Scientist: An arginine stands on one of the target's helices, among leucines and a phenylalanine. The target is a STAS domain-containing protein from Streptomyces: MSSAQSSPRPADRSLRIRQRPEGGGIVVSLGGDLDLENITPLGPALSDAAASVSGPVVVDLSGVGFADSSTVNVFLQAYGAIGPRLRFAALSPFVERLFGLIGLQSALPVHETVAEALAAPLPAPDGDRAP

The starting binder is a nanobody: QVQLVESGGGLVQAGGTLKLSCAASGSLSSFVSIAWYRQAPGKQRELVASILAGPLIKYADSVKGRFTISKDNAENTLYLRMNSLKPEDTAVYYCKAELLTRQETLEYWGQGTQVTVSS

Folding the sequences together gives this model.
């Protein structure tokens, strides 16, 4: 009986990031539960995606089951750095409640579908802005 | 179950300063929103100030520059420092917290503390 190649499985809800070029833009699909313990690669992934294309960078949030303030911080920082090319789409029910409750949908460009986010012209700011 | 208990209200002369506290039975960092509301007699309850998920802080226009919201995570306490108080700030002040679960948003309210600003 062989010793010892056990690989502990991570929780099903670990952060997953996939990137897919799409036309002149890129789609960054997120999955899992996002928290301070696993959020570290997200900011760099968004920055890298923005550097890899000249078109829209669309964050697909349909696979996100949970998020907290660390995720909101990353999104706000990324939007400040990337600007209106960065768009958010296909909010899961949880993310929709989070964004609605804190008013983030009026501060960030949010679209119902990824296709809409890829096709949208540059958004104008609407509603409250973070100072 | 979360309990919120406000304190620090009282009678103060116009131009004065008062600091309200809201002690929470749970960790402040678990809330997506923690806020102060107020309700003057005969008026609707209105937002005064909130700390939202991330670094977001919002104030009602009527209190900007005079009131400061803050929290102390070690003490699980939300604060409202009120400077340059005016008679129109007279109200019962309530602490509100919002917690998101995967299925629903849970709201918690304190019982309120009275602030009265005399001329």
């Amino acid at each position: 009986m062989s010793s010892a190649q056990s690989s502990p499985r991570p929780a099903d809800r670990s952060l997953r990031i996939r990137q897919r070029p799409e036309g002149g833009g890129i789609v960054v699909s997120l999955g899992g539960d996002l928290d301070l313990e696993n959020i570290t690669p997200l900011g760099p992934a968004l920055s890298d995606a923005a550097a890899s294309v000249s078109g829209p960078v669309v964050v697909d949030l349909s696979g996100v089951g949970f998020a907290d303030s660390s995720t909101v911080n990353v999104f706000l920082q990324a939007y400040g750095a990337i600007g209106p090319r960065l768009r958010f789409a296909a909010l899961s029910p949880f993310v929709e409640r989070l964004f609605g409750l804190i008013g983030l949908q009026s501060a960030l460009p949010v679209h119902e579908t990824v296709a809409e986010a890829l096709a949208a012209p540059l958004p104008a700011p609407d509603g409250d802005r973070a100072p | 179950q979360v309990q919120l208990v406000e304190s620090g209200g009282g009678l103060v002369q116009a131009g004065g300063t008062l600091k309200l506290s809201c002690a929470a039975s749970g960790s402040l960092s678990s809330f997506v929103s923690i806020a102060w509301y107020r309700q003057a007699p005969g008026k609707q309850r209105e937002l005064v100030a909130s700390i939202l998920a991330g670094p977001l802080i919002k104030y009602a226009d009527s209190v900007k520059g005079r009131f400061t919201i803050s929290k102390d995570n070690a003490e699980n306490t939300l604060y409202l420092r009120m400077n340059s108080l005016k008679p129109e700030d007279t109200a019962v002040y309530y602490c509100k917290a919002e917690l998101l679960t995967r299925q629903e948003t849970l709201e918690y309210w304190g019982q309120g503390t009275q602030v009265t600003v005399s001329s």

Colleague: That arginine is R97, numbering sequentially along each chain rather than by an antibody scheme. The binder's CDR3 meets it, while CDR1 and CDR2 touch helical residues nearby. Every structure and outcome here is computed from modeled complexes, not measured.

Scientist: Would P55V/L56I/K58R, in CDR2, disrupt binding?

Colleague: No, predicted binding looks undisturbed. Valine replaces proline against the target's N73, isoleucine replaces leucine against its L76, and position 58 still only grazes its I102. Similar side chains do similar jobs, and the start remains the best design so far.

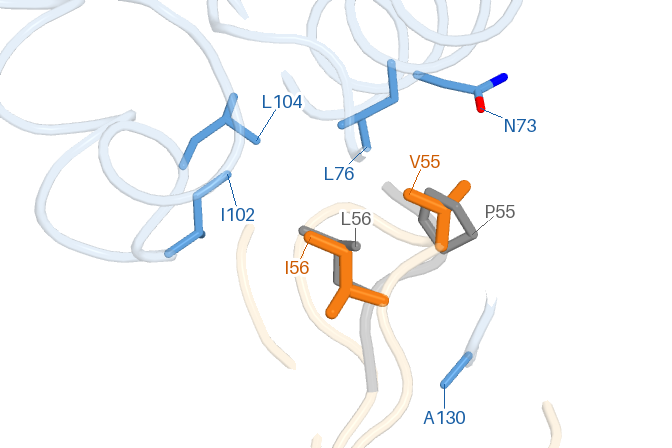
L56I and P55V near the target's N73 and L76, with old side chains gray, new ones orange and target residues blue. Each close-up shows one of several predicted models, with close polar atoms joined by dashes; the text counts only contacts that most of the models share.

Scientist: Where does V32D/T101I land relative to the start?

Colleague: Far below it, in the prediction. The binder's V32, in CDR1, rests on the target's L101, and its T101, in CDR3, hydrogen-bonds to R97 through the backbone. The variant has no reliable pose. A charge against leucine is a plausible cost, though either edit could contribute.

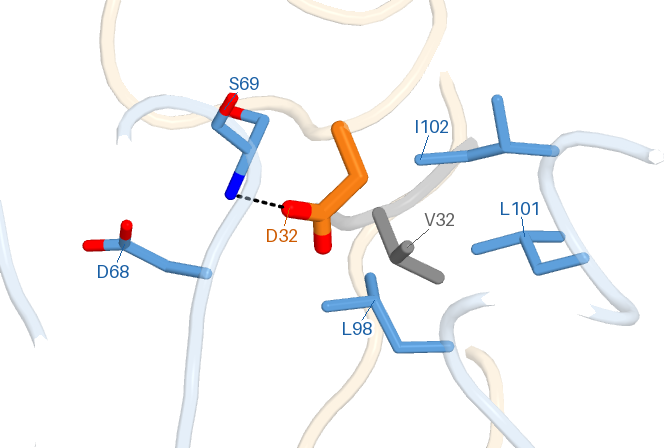
V32D with the target's S69, L98 and L101.

Scientist: Is V32I/L56A/K58Q a stronger binder?

Colleague: No, it is predicted to be weaker, and its placement is uncertain. Isoleucine keeps position 32 hydrophobic, and K58 has little contact to lose. Alanine may be too short to cover the target's L76 as leucine does.

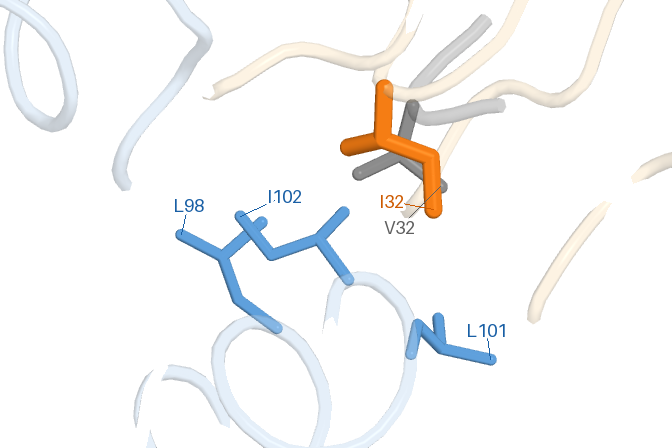
V32I with the target's L98, L101 and I102.

Scientist: Would L56E/L100D/R102K disrupt binding?

Colleague: Yes, severely in the model, leaving no dependable pose. Two binder leucines become acids: L56 against the target's L76, and L100, in CDR3, against its F94, R97 and L98. Burying those charges is probably costly. The binder's R102 also forms a salt bridge with the target's D33 and hydrogen-bonds to the G65 backbone, which lysine may not reproduce.

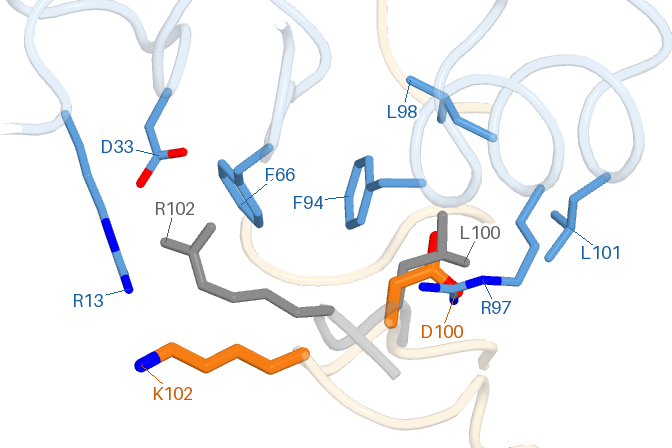
R102K and L100D laid onto the earlier pose, with the target's D33, F94, R97 and L98.

Scientist: Where does G54N/L100I/T105L land?

Colleague: Below the start, by prediction, with its docking unresolved. The binder's G54, in CDR2, skims the target's S69 and V72, so a side chain might crowd them. Isoleucine branches earlier than leucine and may fit F94 and L98 differently. The binder's T105, in CDR3, touches the target's L101, which leucine should suit, but the effects can't be separated.

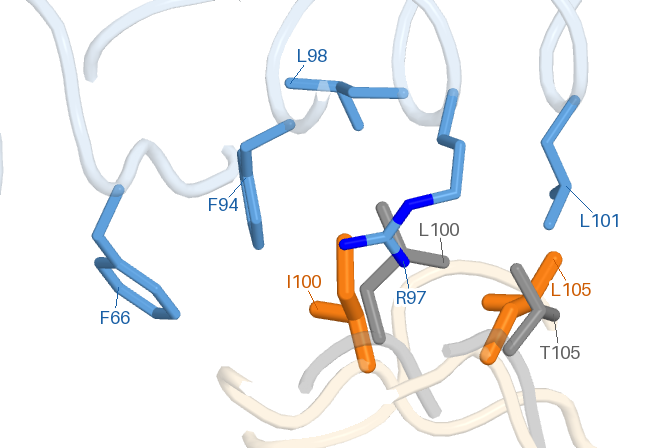
L100I and T105L laid onto the earlier pose, with the target's F94, R97, L98 and L101.

Scientist: Is P55L/R102Y a stronger binder?

Colleague: No, it is expected to be much weaker, and no trustworthy pose emerges. Tyrosine lacks the positive charge that pairs with the target's D33. Leucine also adds bulk where proline meets its N73.

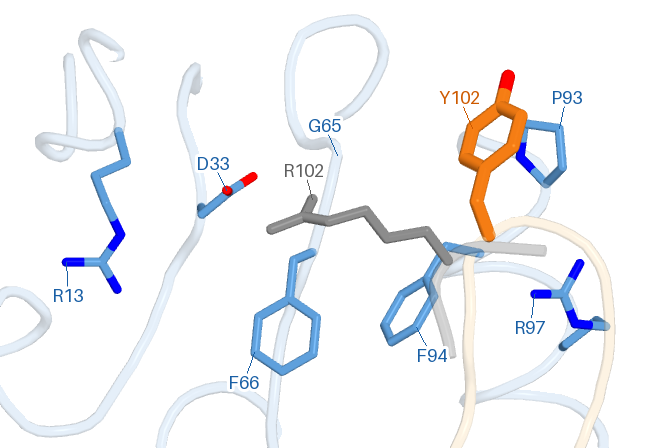
R102Y with the target's R13, D33 and G65.

Scientist: Would L52I/K58V disrupt binding?

Colleague: Yes, predicted binding drops and the pose becomes doubtful. The binder's L52, in CDR2, leans on the target's I102, which K58 only brushes. Both new residues branch close to the backbone and might reshape the loop, but the contacts offer no clear explanation.

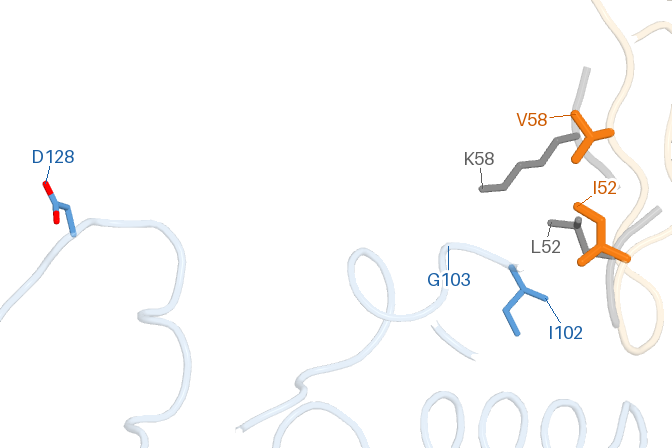
L52I and K58V with the target's I102 and G103.

Scientist: Where does P55Y/R102L land?

Colleague: Far below the start, again a prediction without a settled pose. Tyrosine puts a large ring by the target's N73, and leucine cannot form the salt bridge to D33. Arginine seems valuable there despite the like charge of the target's nearby R13, though it is never edited alone.

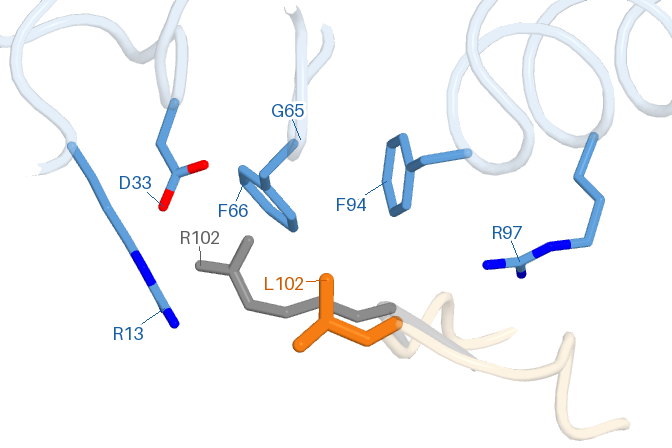
R102L laid onto the earlier pose, with the target's R13, D33 and G65.

Scientist: Is V32R/A53P/P55N a stronger binder?

Colleague: No, it is predicted to be far weaker and cannot be placed reliably. Arginine brings a long, charged chain to the target's L101. The binder's A53 touches the target's S69 and I102, and moving proline from 55 to 53 may distort CDR2.

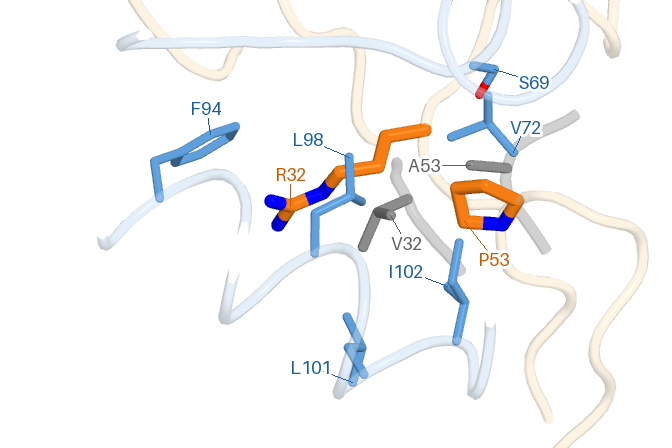
A53P and V32R with the target's S69, L101 and I102.

Scientist: Would V32I/T105N disrupt binding?

Colleague: No, it enhances predicted binding and becomes the best design so far. The larger I32 keeps the target's L101 and reaches its S69 and L98. N105 also keeps L101, while its amide offers a hydrogen-bond partner for R97, and a new bond appears. The binder's L100 loses its contact with R97. V32I also occurs in a weaker variant, so neither edit earns sole credit.

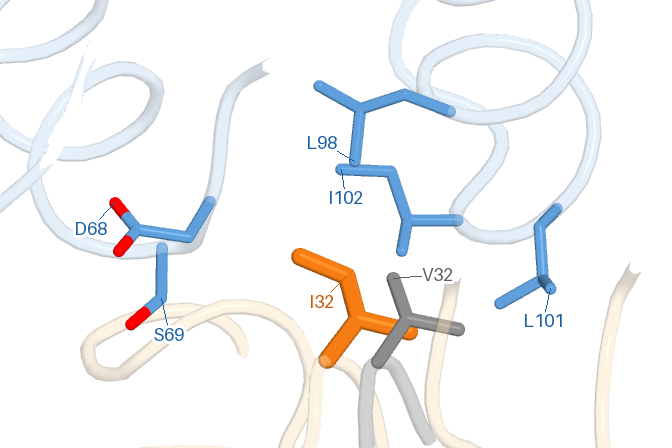
V32I with the target's S69, L98 and L101.

Scientist: Where does L100N/T101N/E104L land relative to that design?

Colleague: Far below it in the model, with no convincing pose. Asparagine puts a polar group where leucine covers the target's F94 and L98. The binder's T101 and E104 bond to R97 through their backbones, so replacing them might matter through the shape of CDR3.

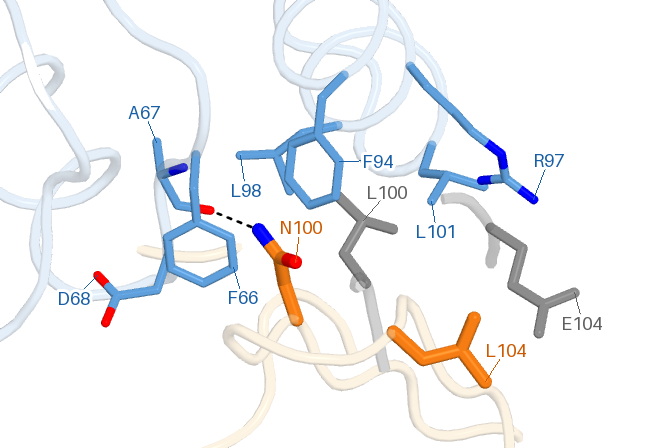
L100N and E104L with the target's F94, R97 and L98.

Scientist: Is I32V/S33T/A53F a stronger binder?

Colleague: Yes, much stronger by prediction. It becomes the best design so far, with N105 carried along. Alanine at 53 touches the target's S69 and V72 in the preceding design, and the phenylalanine ring extends that to D68 and L98. In CDR1, threonine's added methyl may explain why T33 rests on the target's L101, which serine hardly reaches. V32 gives up S69 but keeps L98 and L101. The binder's G54 gains backbone hydrogen bonds to S69 and N73, and L100 regains R97. Together, the edits seem to seat the loops more snugly.

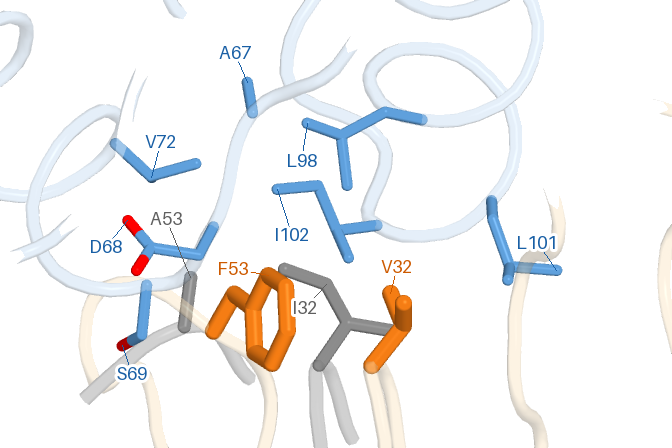
A53F and I32V with the target's D68, S69, V72, L98 and L101.

Scientist: Would G54Y/E98Y/L100Y disrupt binding?

Colleague: Yes, predicted binding falls sharply, and the pose is unreliable. The binder's G54 lies close enough to bond to S69 and N73, its E98 in CDR3 touches the target's L101, and L100 nestles among F94, R97, L98 and L101. Tyrosines probably overcrowd these spots.

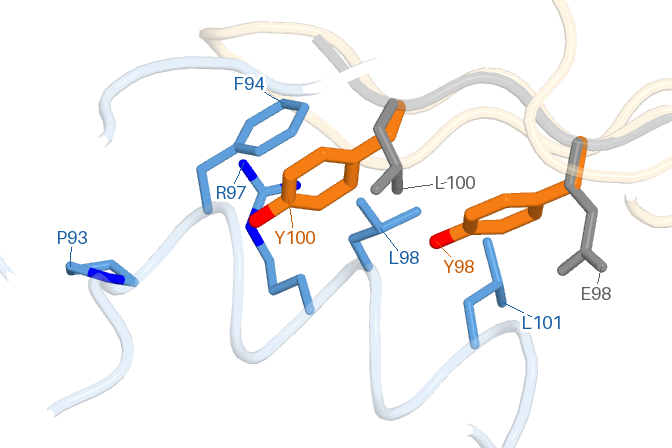
L100Y and E98Y laid onto the earlier pose, with the target's F94, R97, L98 and L101.

Scientist: Where does P55V/N105D land?

Colleague: Far below the best design so far, in a prediction that gives no firm pose. P55 now only grazes the target's S69 and N73, and valine is tolerated there in an earlier variant. That casts suspicion on losing N105, which bonds to R97. Yet aspartate might be expected to suit arginine, so the contacts don't explain this.

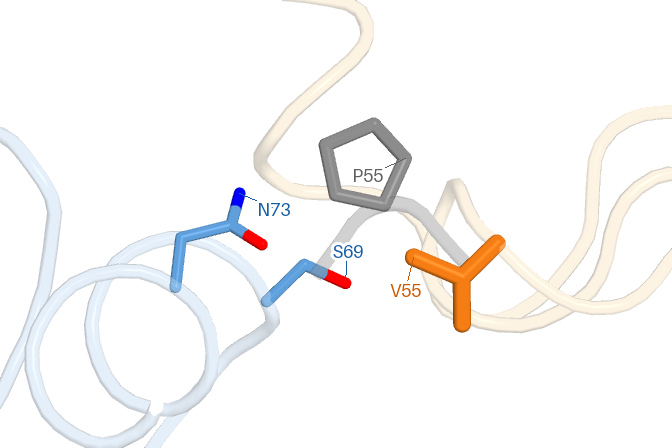
P55V with the target's S69 and N73.

Scientist: Is T33I/F53M a stronger binder?

Colleague: No, it is predicted to be much weaker. I33 still touches the target's L101, and M53 keeps all the ring's partners while adding I102. But the binder's G54 loses its bonds to S69 and N73, and its E98 loses L101. Flexible methionine or bulkier isoleucine may shift the loops, so reaching more residues need not mean fitting better.

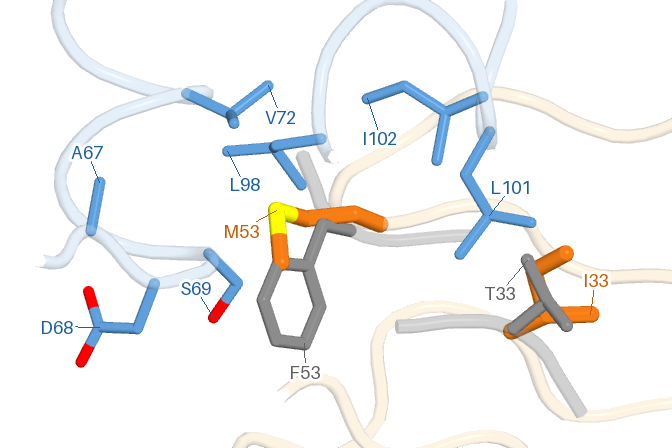
F53M and T33I with the target's D68, S69, V72, L98 and L101.

Scientist: Which design is best overall?

Colleague: The one carrying S33T/A53F/T105N relative to the start, with position 32 back to valine. It is predicted to bind far better than the start, with a confidently modeled interface: QVQLVESGGGLVQAGGTLKLSCAASGSLSSFVTIAWYRQAPGKQRELVASILFGPLIKYADSVKGRFTISKDNAENTLYLRMNSLKPEDTAVYYCKAELLTRQENLEYWGQGTQVTVSS

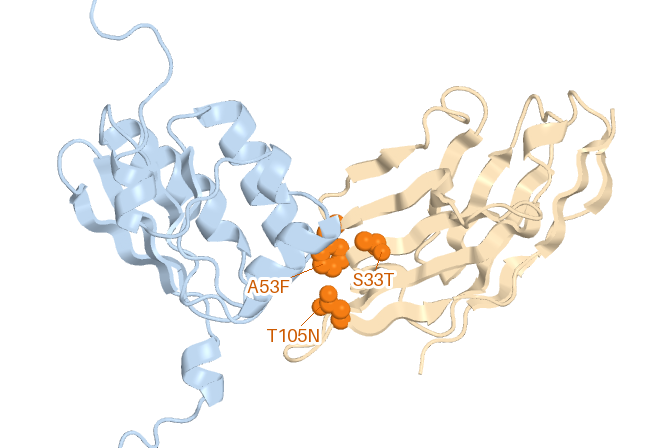
The final complex, with the target pale blue, the binder pale orange and side chains that differ from the start as orange spheres.

Scientist: So what does this target want from a binder?

Colleague: The predictions favor close hydrophobic cover of its helices. That means the binder's V32 and T33 against the target's L101, an aromatic ring at 53 against V72 and L98, and leucines at 52, 56 and 100 against I102, L76 and F94 respectively. Around that, they favor glycine at 54 bonding to S69 and N73, arginine at 102 pairing with the target's D33, and a CDR3 that holds R97 through backbone bonds at 101, 102 and 104, plus asparagine at 105.

Conservative edits at 55, 56 and 58 can be tolerated. The predictions argue against charges at 32, 56 or 100, side chains at 54, polar or bulky replacements for L100, and giving up R102 or N105. Since the edits come in groups, each preference for a single position remains an inference.